The target is a GNAT family N-acetyltransferase from Thalassomonas.

Target sequence: MTTFDEIKINPLTPKQWPEFMRIRLYPDQQRFVPTPEKIRGQFIFERTDKKAPFEIFVIELDNQVAGFFTLVKDVDDYLWFGGFQIDIAFQNAGIGRAVFERLFAFVAKSPEYAGISLNVQYSNKTVIRFYQRMGLSQVAMMKPADEALWLMKISRENILQMVKKSA

Starting minibinder sequence: MSEDEKYAEKIEELAKKLEELRESGGDKKEMEALTQEIVKNMVKISVKSLRELRPIFRELGLEDVFRIGERIFFQFGKHDEDEL

Predicted starting complex, target first:
């Protein structure tokens, strides 16, 4: 049995907010991602404008909250993937790969999405390499302050090819 | 004029310049520089000002740029204890 079959991914429910707020990262990881409090703030902000439904998804393993990520359809119809965090207790268990395999299957079934996009800090080489292994490419860079960010994408066409290869 | 209002006013000025440049088919490098400058100023404003800027960017056809700034605002911006 693989981690892909063992994880459950569902929209965050109101009862799960305490577990969401307790997700832990190592300090050097937290600097790369917004805190749960900031993600909650973005969730509230986005819902005051119904044009772009921002959703938080909880990842469960063994009936425990193992992590989360966010999704929103961007103006270019790419599915924006953000806030991805796995609690330190669940790291290095293949959850990252399992999540992306689930996302690829979802996009393959959902022609309204042109692909998947995300940003990642330039210095986060391990995570950049992980996204590259999943088939994403660096397409642009921005430096909004002292932080340089890569925009990384994978097109629907490439997702479909990867899903076919795995079949 | 508050510092927040000064940043918000600067962002609107830059957005209008970016719109003009896009309509004229201007230099891609200059458009990227304007986008980066907009985002740099956006991380310095309040949530209230961010909310007020959204319809302005939509009207200018710059919703894609607003989305970039919004994401960076919630990642790197000051904070958000202000009203949501």
């Amino acid at each position: 049995m693989t981690t892909f079959d063992e994880i459950k991914i569902n929209p965050l429910t109101p009862k799960q907010w305490p577990e969401f707020m307790r997700i832990r990262l190592y300090p050097d990881q937290q600097r790369f991602v917004p805190t749960p409090e900031k993600i909650r703030g973005q969730f509230i902000f986005e819902r005051t404008d119904k044009k772009a439904p921002f959703e938080i998804f909880v990842i469960e393993l063994d009936n425990q909250v193992a992590g989360f990520f966010t999704l929103v359809k961007d103006v270019d119809d790419y599915l924006w993937f953000g806030g991805f965090q796995i609690d330190i207790a669940f790291q290095n268990a293949g959850i990252g790969r399992a999540v992306f395999e689930r996302l690829f299957a979802f996009v393959a079934k959902s022609p309204e999405y042109a692909g998947i996009s995300l940003n990642v800090q330039y210095s986060n080489k391990t995570v950049i390499r992980f996204y590259q292994r999943m088939g994403l490419s660096q397409v642009a860079m921005m430096k909004p302050a002292d932080e340089a960010l890569w925009l990384m994408k994978i097109s629907r066409e490439n997702i479909l090819q990867m899903v076919k290869k795995s079949a | 004029m508050s510092e927040d209002e000064k940043y918000a006013e600067k962002i609107e000025e830059l957005a209008k310049k970016l719109e003009e440049l896009r309509e004229s088919g201007g230099d891609k490098k200059e458009m990227e520089a304007l986008t980066q400058e907009i985002v740099k100023n956006m991380v310095k404003i309040s949530v209230k000002s961010l909310r007020e800027l959204r319809p302005i960017f939509r009207e200018l056809g710059l919703e894609d740029v607003f989305r970039i700034g919004e994401r960076i605002f919630f990642q790197f911006g000051k904070h958000d204890e202000d009203e949501l």

Every structure and outcome here is a computed prediction, and none comes from a laboratory measurement.

Does Glu70→Ala, in the binder's fourth helix, loosen its hold on the target?

Prediction: No, the hold becomes much firmer. Glu70 lies against the target's Phe45 and Glu46, bringing two negative charges together, whereas alanine is uncharged and only grazes Glu46. The binder's Arg54 now forms a salt bridge with Glu46, and its Phe66 meets Phe45. Relief of the repulsion probably explains the gain, even though the binder's Glu63 ends up near the target's Asp49. This design becomes the parent, the best so far and the basis for the next step.

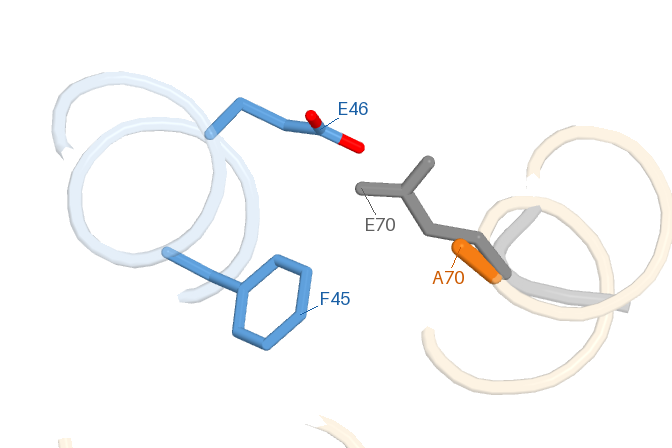
Glu70→Ala beside the target's Phe45 and Glu46, with the old side chain gray, the new one orange and target residues blue. These views use one predicted model apiece and draw its polar contacts as dashes; the text goes by what most predictions agree on, which may be fewer bonds.

How does Arg58→Lys, in the third helix, change binding?

Prediction: It erodes binding. Arg58 forms a salt bridge with the target's Asp49, despite the like charge of the target's Lys51 nearby. Lysine keeps the positive charge but finds no lasting partner, and the binder's Arg67 loses its bridge to the target's Asp74. Arginine's longer reach and broad charged tip seem to matter here, and the parent keeps it.

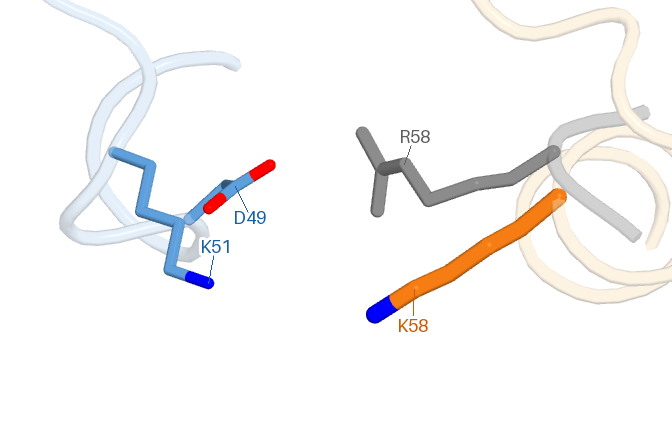
Arg58→Lys with the target's Asp49 and Lys51.

Is the binder improved by Ile68→Val, in the fourth helix?

Prediction: It appears not; little changes. Both side chains rest against the target's Met142. Valine is one carbon smaller but still branched and nonpolar, which is apparently enough for this contact. The parent stays as it is.

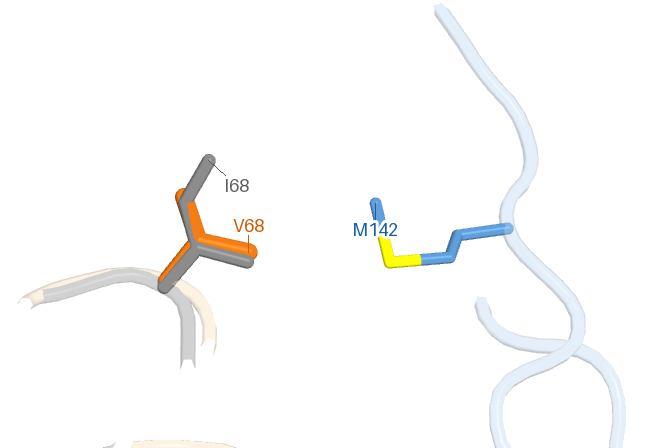
Ile68→Val with the target's Met142.

Is binding preserved, improved or reduced following Gln36→Asn, in the second helix?

Prediction: Essentially preserved. Asparagine touches the target's Met142 just as glutamine does, so the contact seems to tolerate a shorter amide side chain. The substitution is not carried forward.

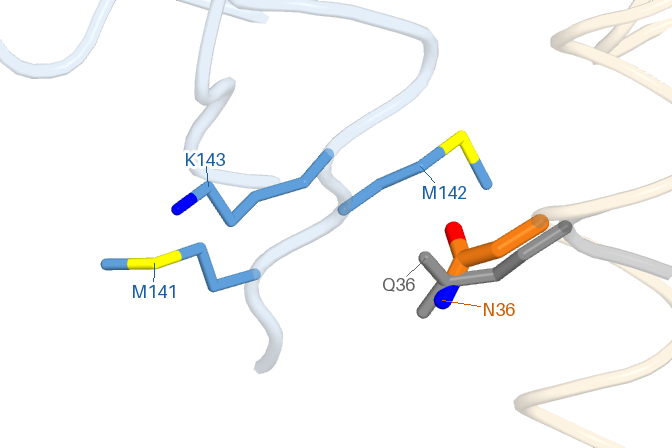
Gln36→Asn with the target's Met141, Met142 and Lys143.

Would Arg71→Tyr, in the fourth helix, strengthen the binder's grip?

Prediction: No, binding stays roughly where it was. Arg71 pairs with the target's Asp74 and leans on its Trp80. Tyrosine gives up the salt bridge but keeps Trp80, touches the target's Asn119, and hydrogen-bonds to the backbone of its Phe81 and Asn119. Meanwhile the binder's Arg67 lets go of the target's Lys73 and Asp74. The gains and losses plausibly cancel, and Arg71 stays.

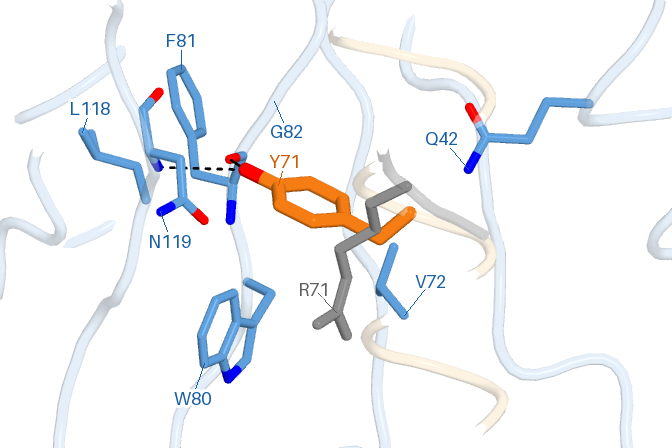
Arg71→Tyr among target residues including Trp80, Phe81 and Asn119.

Suppose His79→Phe were present in the binder's C-terminal tail. Would it become a poorer binder?

Prediction: No, a better one. Histidine touches the target's Lys38, and phenylalanine extends that contact to Gly41. Glycine has no side chain, so it leaves a flat patch of helix that a nonpolar ring can cover. This likely outweighs the loss of a hydrogen bond from the binder's Gln75 to the backbone of the target's Phe32. The design with Ala70 and Phe79 becomes the parent.

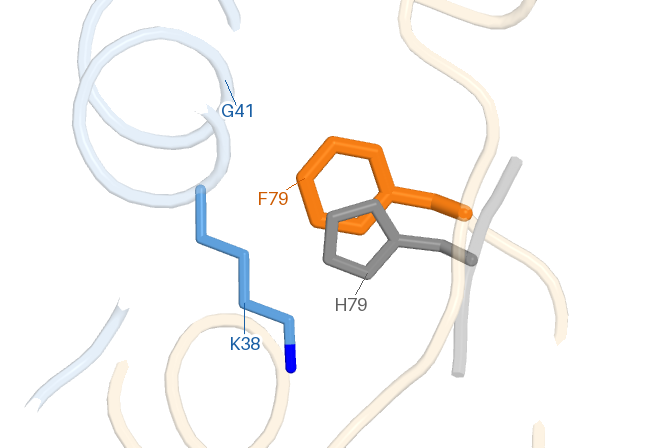
His79→Phe with the target's Lys38 and Gly41.

Does Glu81→Val, also in the tail, reduce how well the binder holds on?

Prediction: Yes, the hold is reduced. Glu81 forms a salt bridge with the target's Arg40, while valine merely rests against the target's Glu37. The binder's Phe79 also slips off Gly41. The charge pair may help position the tail, and the return of the Gln75 hydrogen bond evidently does not compensate. Glu81 is retained.

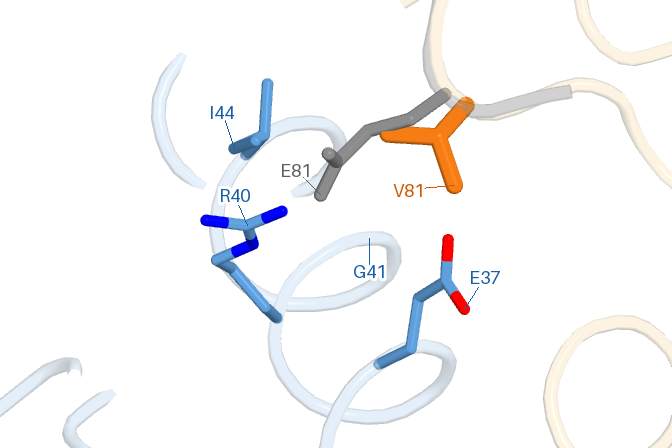
Glu81→Val with the target's Glu37, Arg40, Gly41 and Ile44.

What does Val39→Leu, in the second helix, do to binding?

Prediction: It leaves binding about as is. Valine and leucine both offer a nonpolar surface to the target's Met142. The binder's Gln36 loses touch with the target's Lys143, at no evident cost. There seems to be room for the extra carbon but no reward for it, so the parent is unchanged.

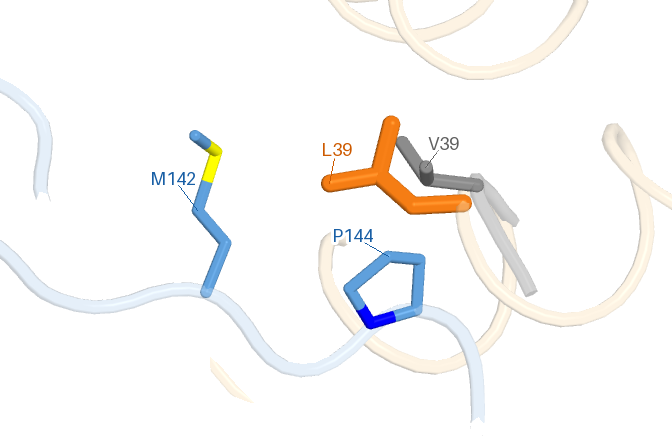
Val39→Leu with the target's Met142 and Pro144.

Does Arg71→Glu, in the fourth helix, make this a better binder?

Prediction: It appears not; binding worsens. Glutamate still touches the target's Trp80 and gains a hydrogen bond to its Gln42, but the salt bridge to Asp74 disappears. Tyrosine gave up that bridge without penalty, so its loss is unlikely to be the whole explanation. Glutamate probably lacks tyrosine's compensating contacts and brings negative charge to an already acidic area. Arg71 stays.

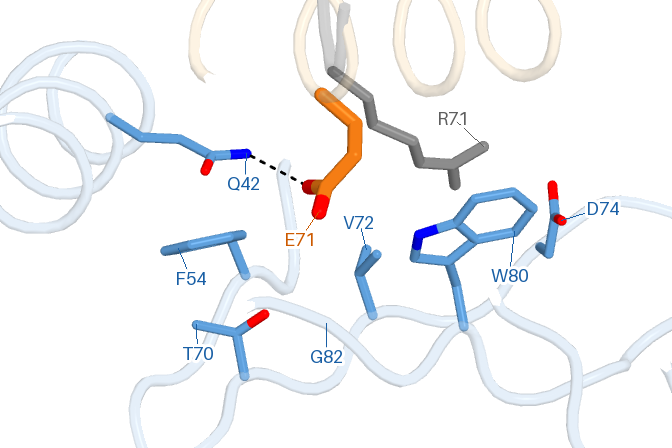
Arg71→Glu among target residues including Gln42, Asp74 and Trp80.

Following Glu63→Lys, in the fourth helix, is binding preserved, improved or reduced?

Prediction: Greatly reduced. Locally the exchange looks attractive: a like-charge encounter with the target's Asp49 becomes a salt bridge, and contact with its Val75 persists. However, the binder's Arg54 loses Asp49, while Arg67 turns toward it. Lysine may be competing for an acid that already has partners, though the contacts do not fully explain so large a drop. The parent keeps Glu63.

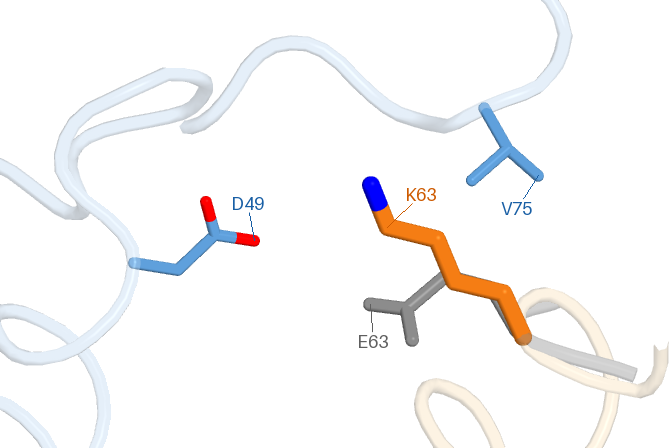
Glu63→Lys with the target's Asp49 and Val75.

Would Phe74→Ile, in the fourth helix, tighten the binder's grip?

Prediction: No, it weakens the grip severely. The phenylalanine ring lies across the target's Gly41, Gln42 and Phe45. Isoleucine keeps Gln42 but otherwise shifts to the target's Pro34 and Lys38. The binder's Val47 also leaves Phe45, and Arg54 loses its bridge to Asp49. A smaller, branched side chain apparently cannot replace the flat ring, and the surrounding contacts suffer with it. Phe74 remains.

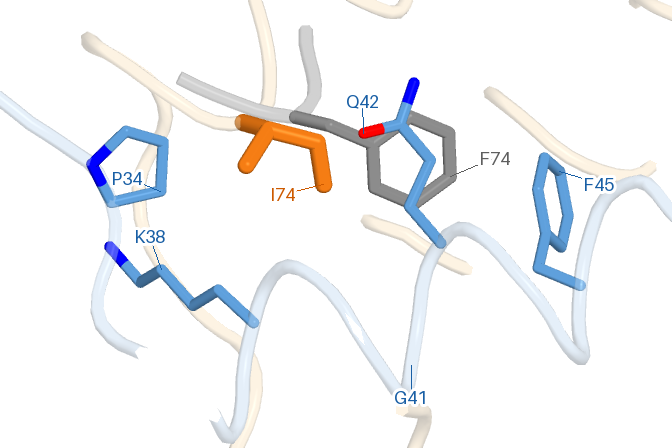
Phe74→Ile with the target's Pro34, Lys38, Gly41, Gln42 and Phe45.

Suppose the binder's last residue carried Leu84→Phe. Would binding be poorer?

Prediction: Yes, poorer. Both side chains touch the target's Gly41, Ile44 and Phe45, so the direct contacts do not explain the difference. Nearby, the binder's Phe79 comes away from Gly41 and its Val47 from Phe45, suggesting that the bulkier ring crowds its neighbours. Leucine is kept.

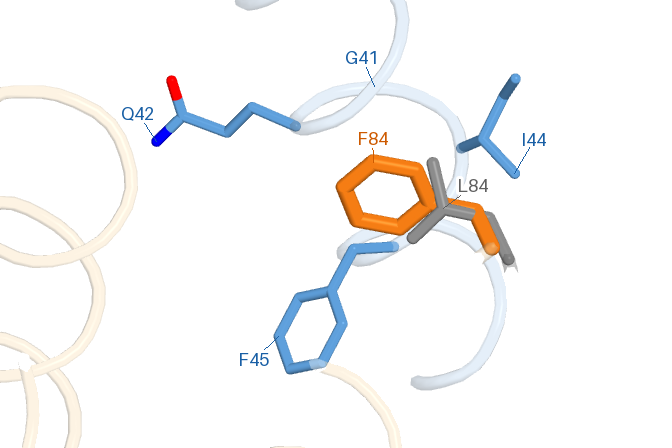
Leu84→Phe with the target's Gly41, Gln42, Ile44 and Phe45.

Does Ile72→Tyr, in the fourth helix, weaken the hold on the target?

Prediction: No, the hold is largely unaffected. Isoleucine sits against the target's Pro144 and Leu149. Tyrosine keeps both, reaches Met142, and hydrogen-bonds to the backbone of Met142 and Leu149. The new bonds may only repay the cost of removing water from these polar groups, and the binder's Glu81 also comes near the target's like-charged Glu37. The parent keeps Ile72.

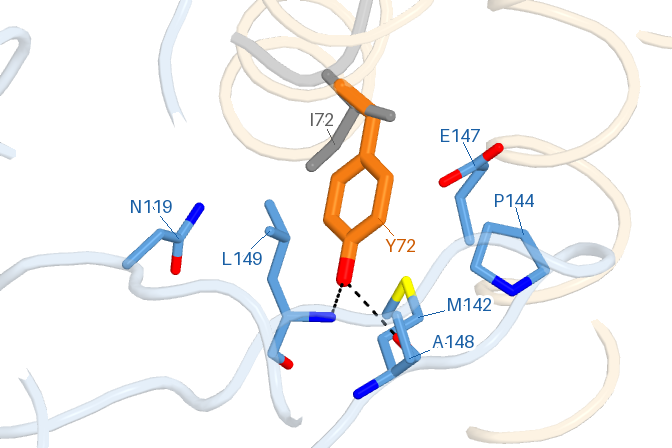
Ile72→Tyr among target residues including Met142, Pro144 and Leu149.

Briefly, how does Arg54→Leu, in the third helix, affect binding?

Prediction: It erodes binding. Arg54 forms salt bridges with the target's Glu46 and Asp49, whereas leucine touches Asp49 without balancing its charge. The binder's Arg67 takes over both acids but abandons the target's Lys73 and Asp74, so the repair probably comes at a price. Arg54 stays.

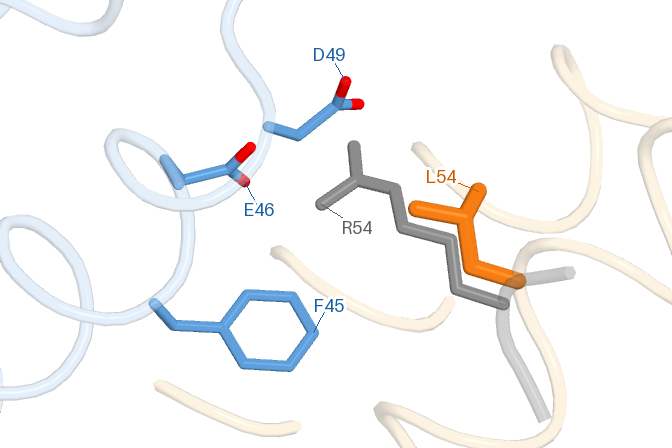
Arg54→Leu with the target's Phe45, Glu46 and Asp49.

Is the binder improved by Phe66→Leu, in the fourth helix?

Prediction: It appears not; binding worsens. Phe66 meets the ring of the target's Phe45, while leucine makes no stable contact with the target. The binder's Arg54 and Ala70 move onto Phe45 as Val47 comes off it. Nonpolar character alone seems insufficient without the ring's reach and shape, and the parent keeps Phe66.

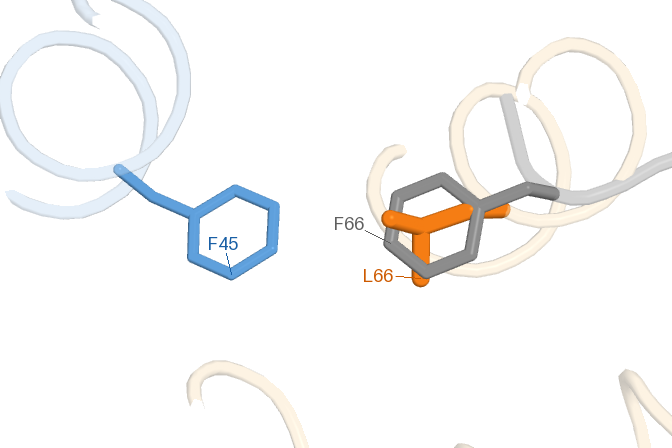
Phe66→Leu with the target's Phe45.

Is binding preserved, improved or reduced by Arg54→Lys, in the third helix?

Prediction: Reduced. Lysine only brushes the target's Thr48 and Asp49 and reproduces neither of arginine's salt bridges. The binder's Arg58 also loses its bridge to Asp49, which Arg67 picks up. Taken with the leucine result, this suggests that the position needs arginine's forked, hydrogen-bonding tip as well as its charge. The substitution is set aside.

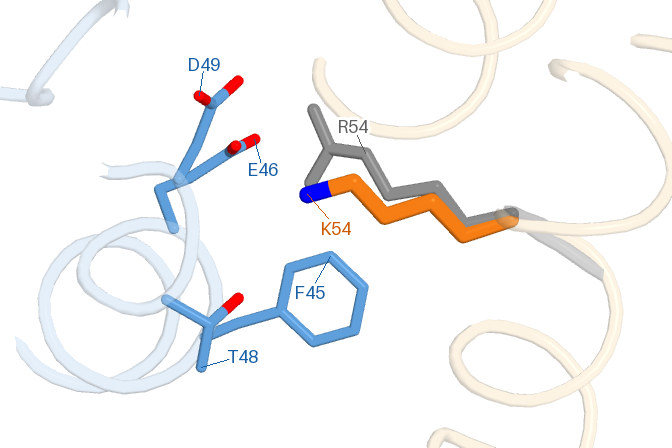
Arg54→Lys with the target's Phe45, Glu46, Thr48 and Asp49.

The best design overall carries Glu70→Ala and His79→Phe, and it is predicted to bind far better than the start, with a confidently modelled interface.

Final sequence: MSEDEKYAEKIEELAKKLEELRESGGDKKEMEALTQEIVKNMVKISVKSLRELRPIFRELGLEDVFRIGARIFFQFGKFDEDEL

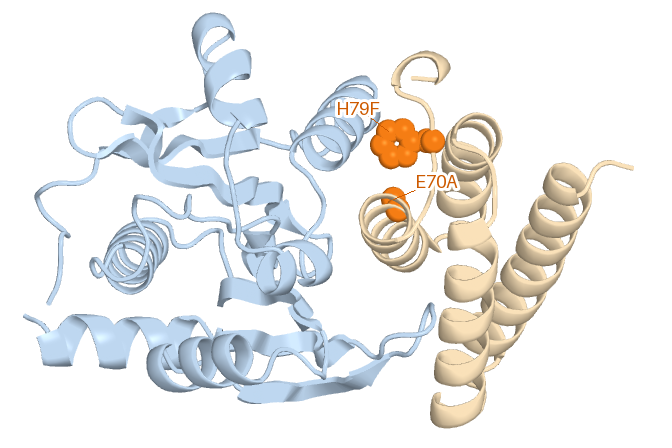
The final complex, with the target pale blue, the binder pale orange and the side chains that differ from the start as orange spheres.

The predictions favor a binder that closely covers the target helix bearing Lys38, Gly41, Gln42 and Phe45. On the binder, that means aromatic rings at positions 66, 74 and 79 and leucine at 84, with Val47, Leu50 and Arg51 also surrounding Phe45. Shrinking the ring at 66 or 74 is disfavored, especially at 74, and so is adding bulk at 84.

Around the target's acidic Glu46 and Asp49, the predictions favor arginine at binder positions 54 and 58, where lysine is no substitute, and a small, uncharged residue at 70. Glutamate is best avoided at 70 and 71 but kept at 81, opposite the target's Arg40. It is also strongly preferred to lysine at 63, so a like-charge pair should be judged together with its neighbours before it is reversed.

Binder position 71 accepts arginine or tyrosine against the target's Trp80. Positions 36, 39, 68 and 72, facing the target's Met142, Pro144 and Leu149, tolerate the changes in size tried here, with little predicted gain or loss in binding.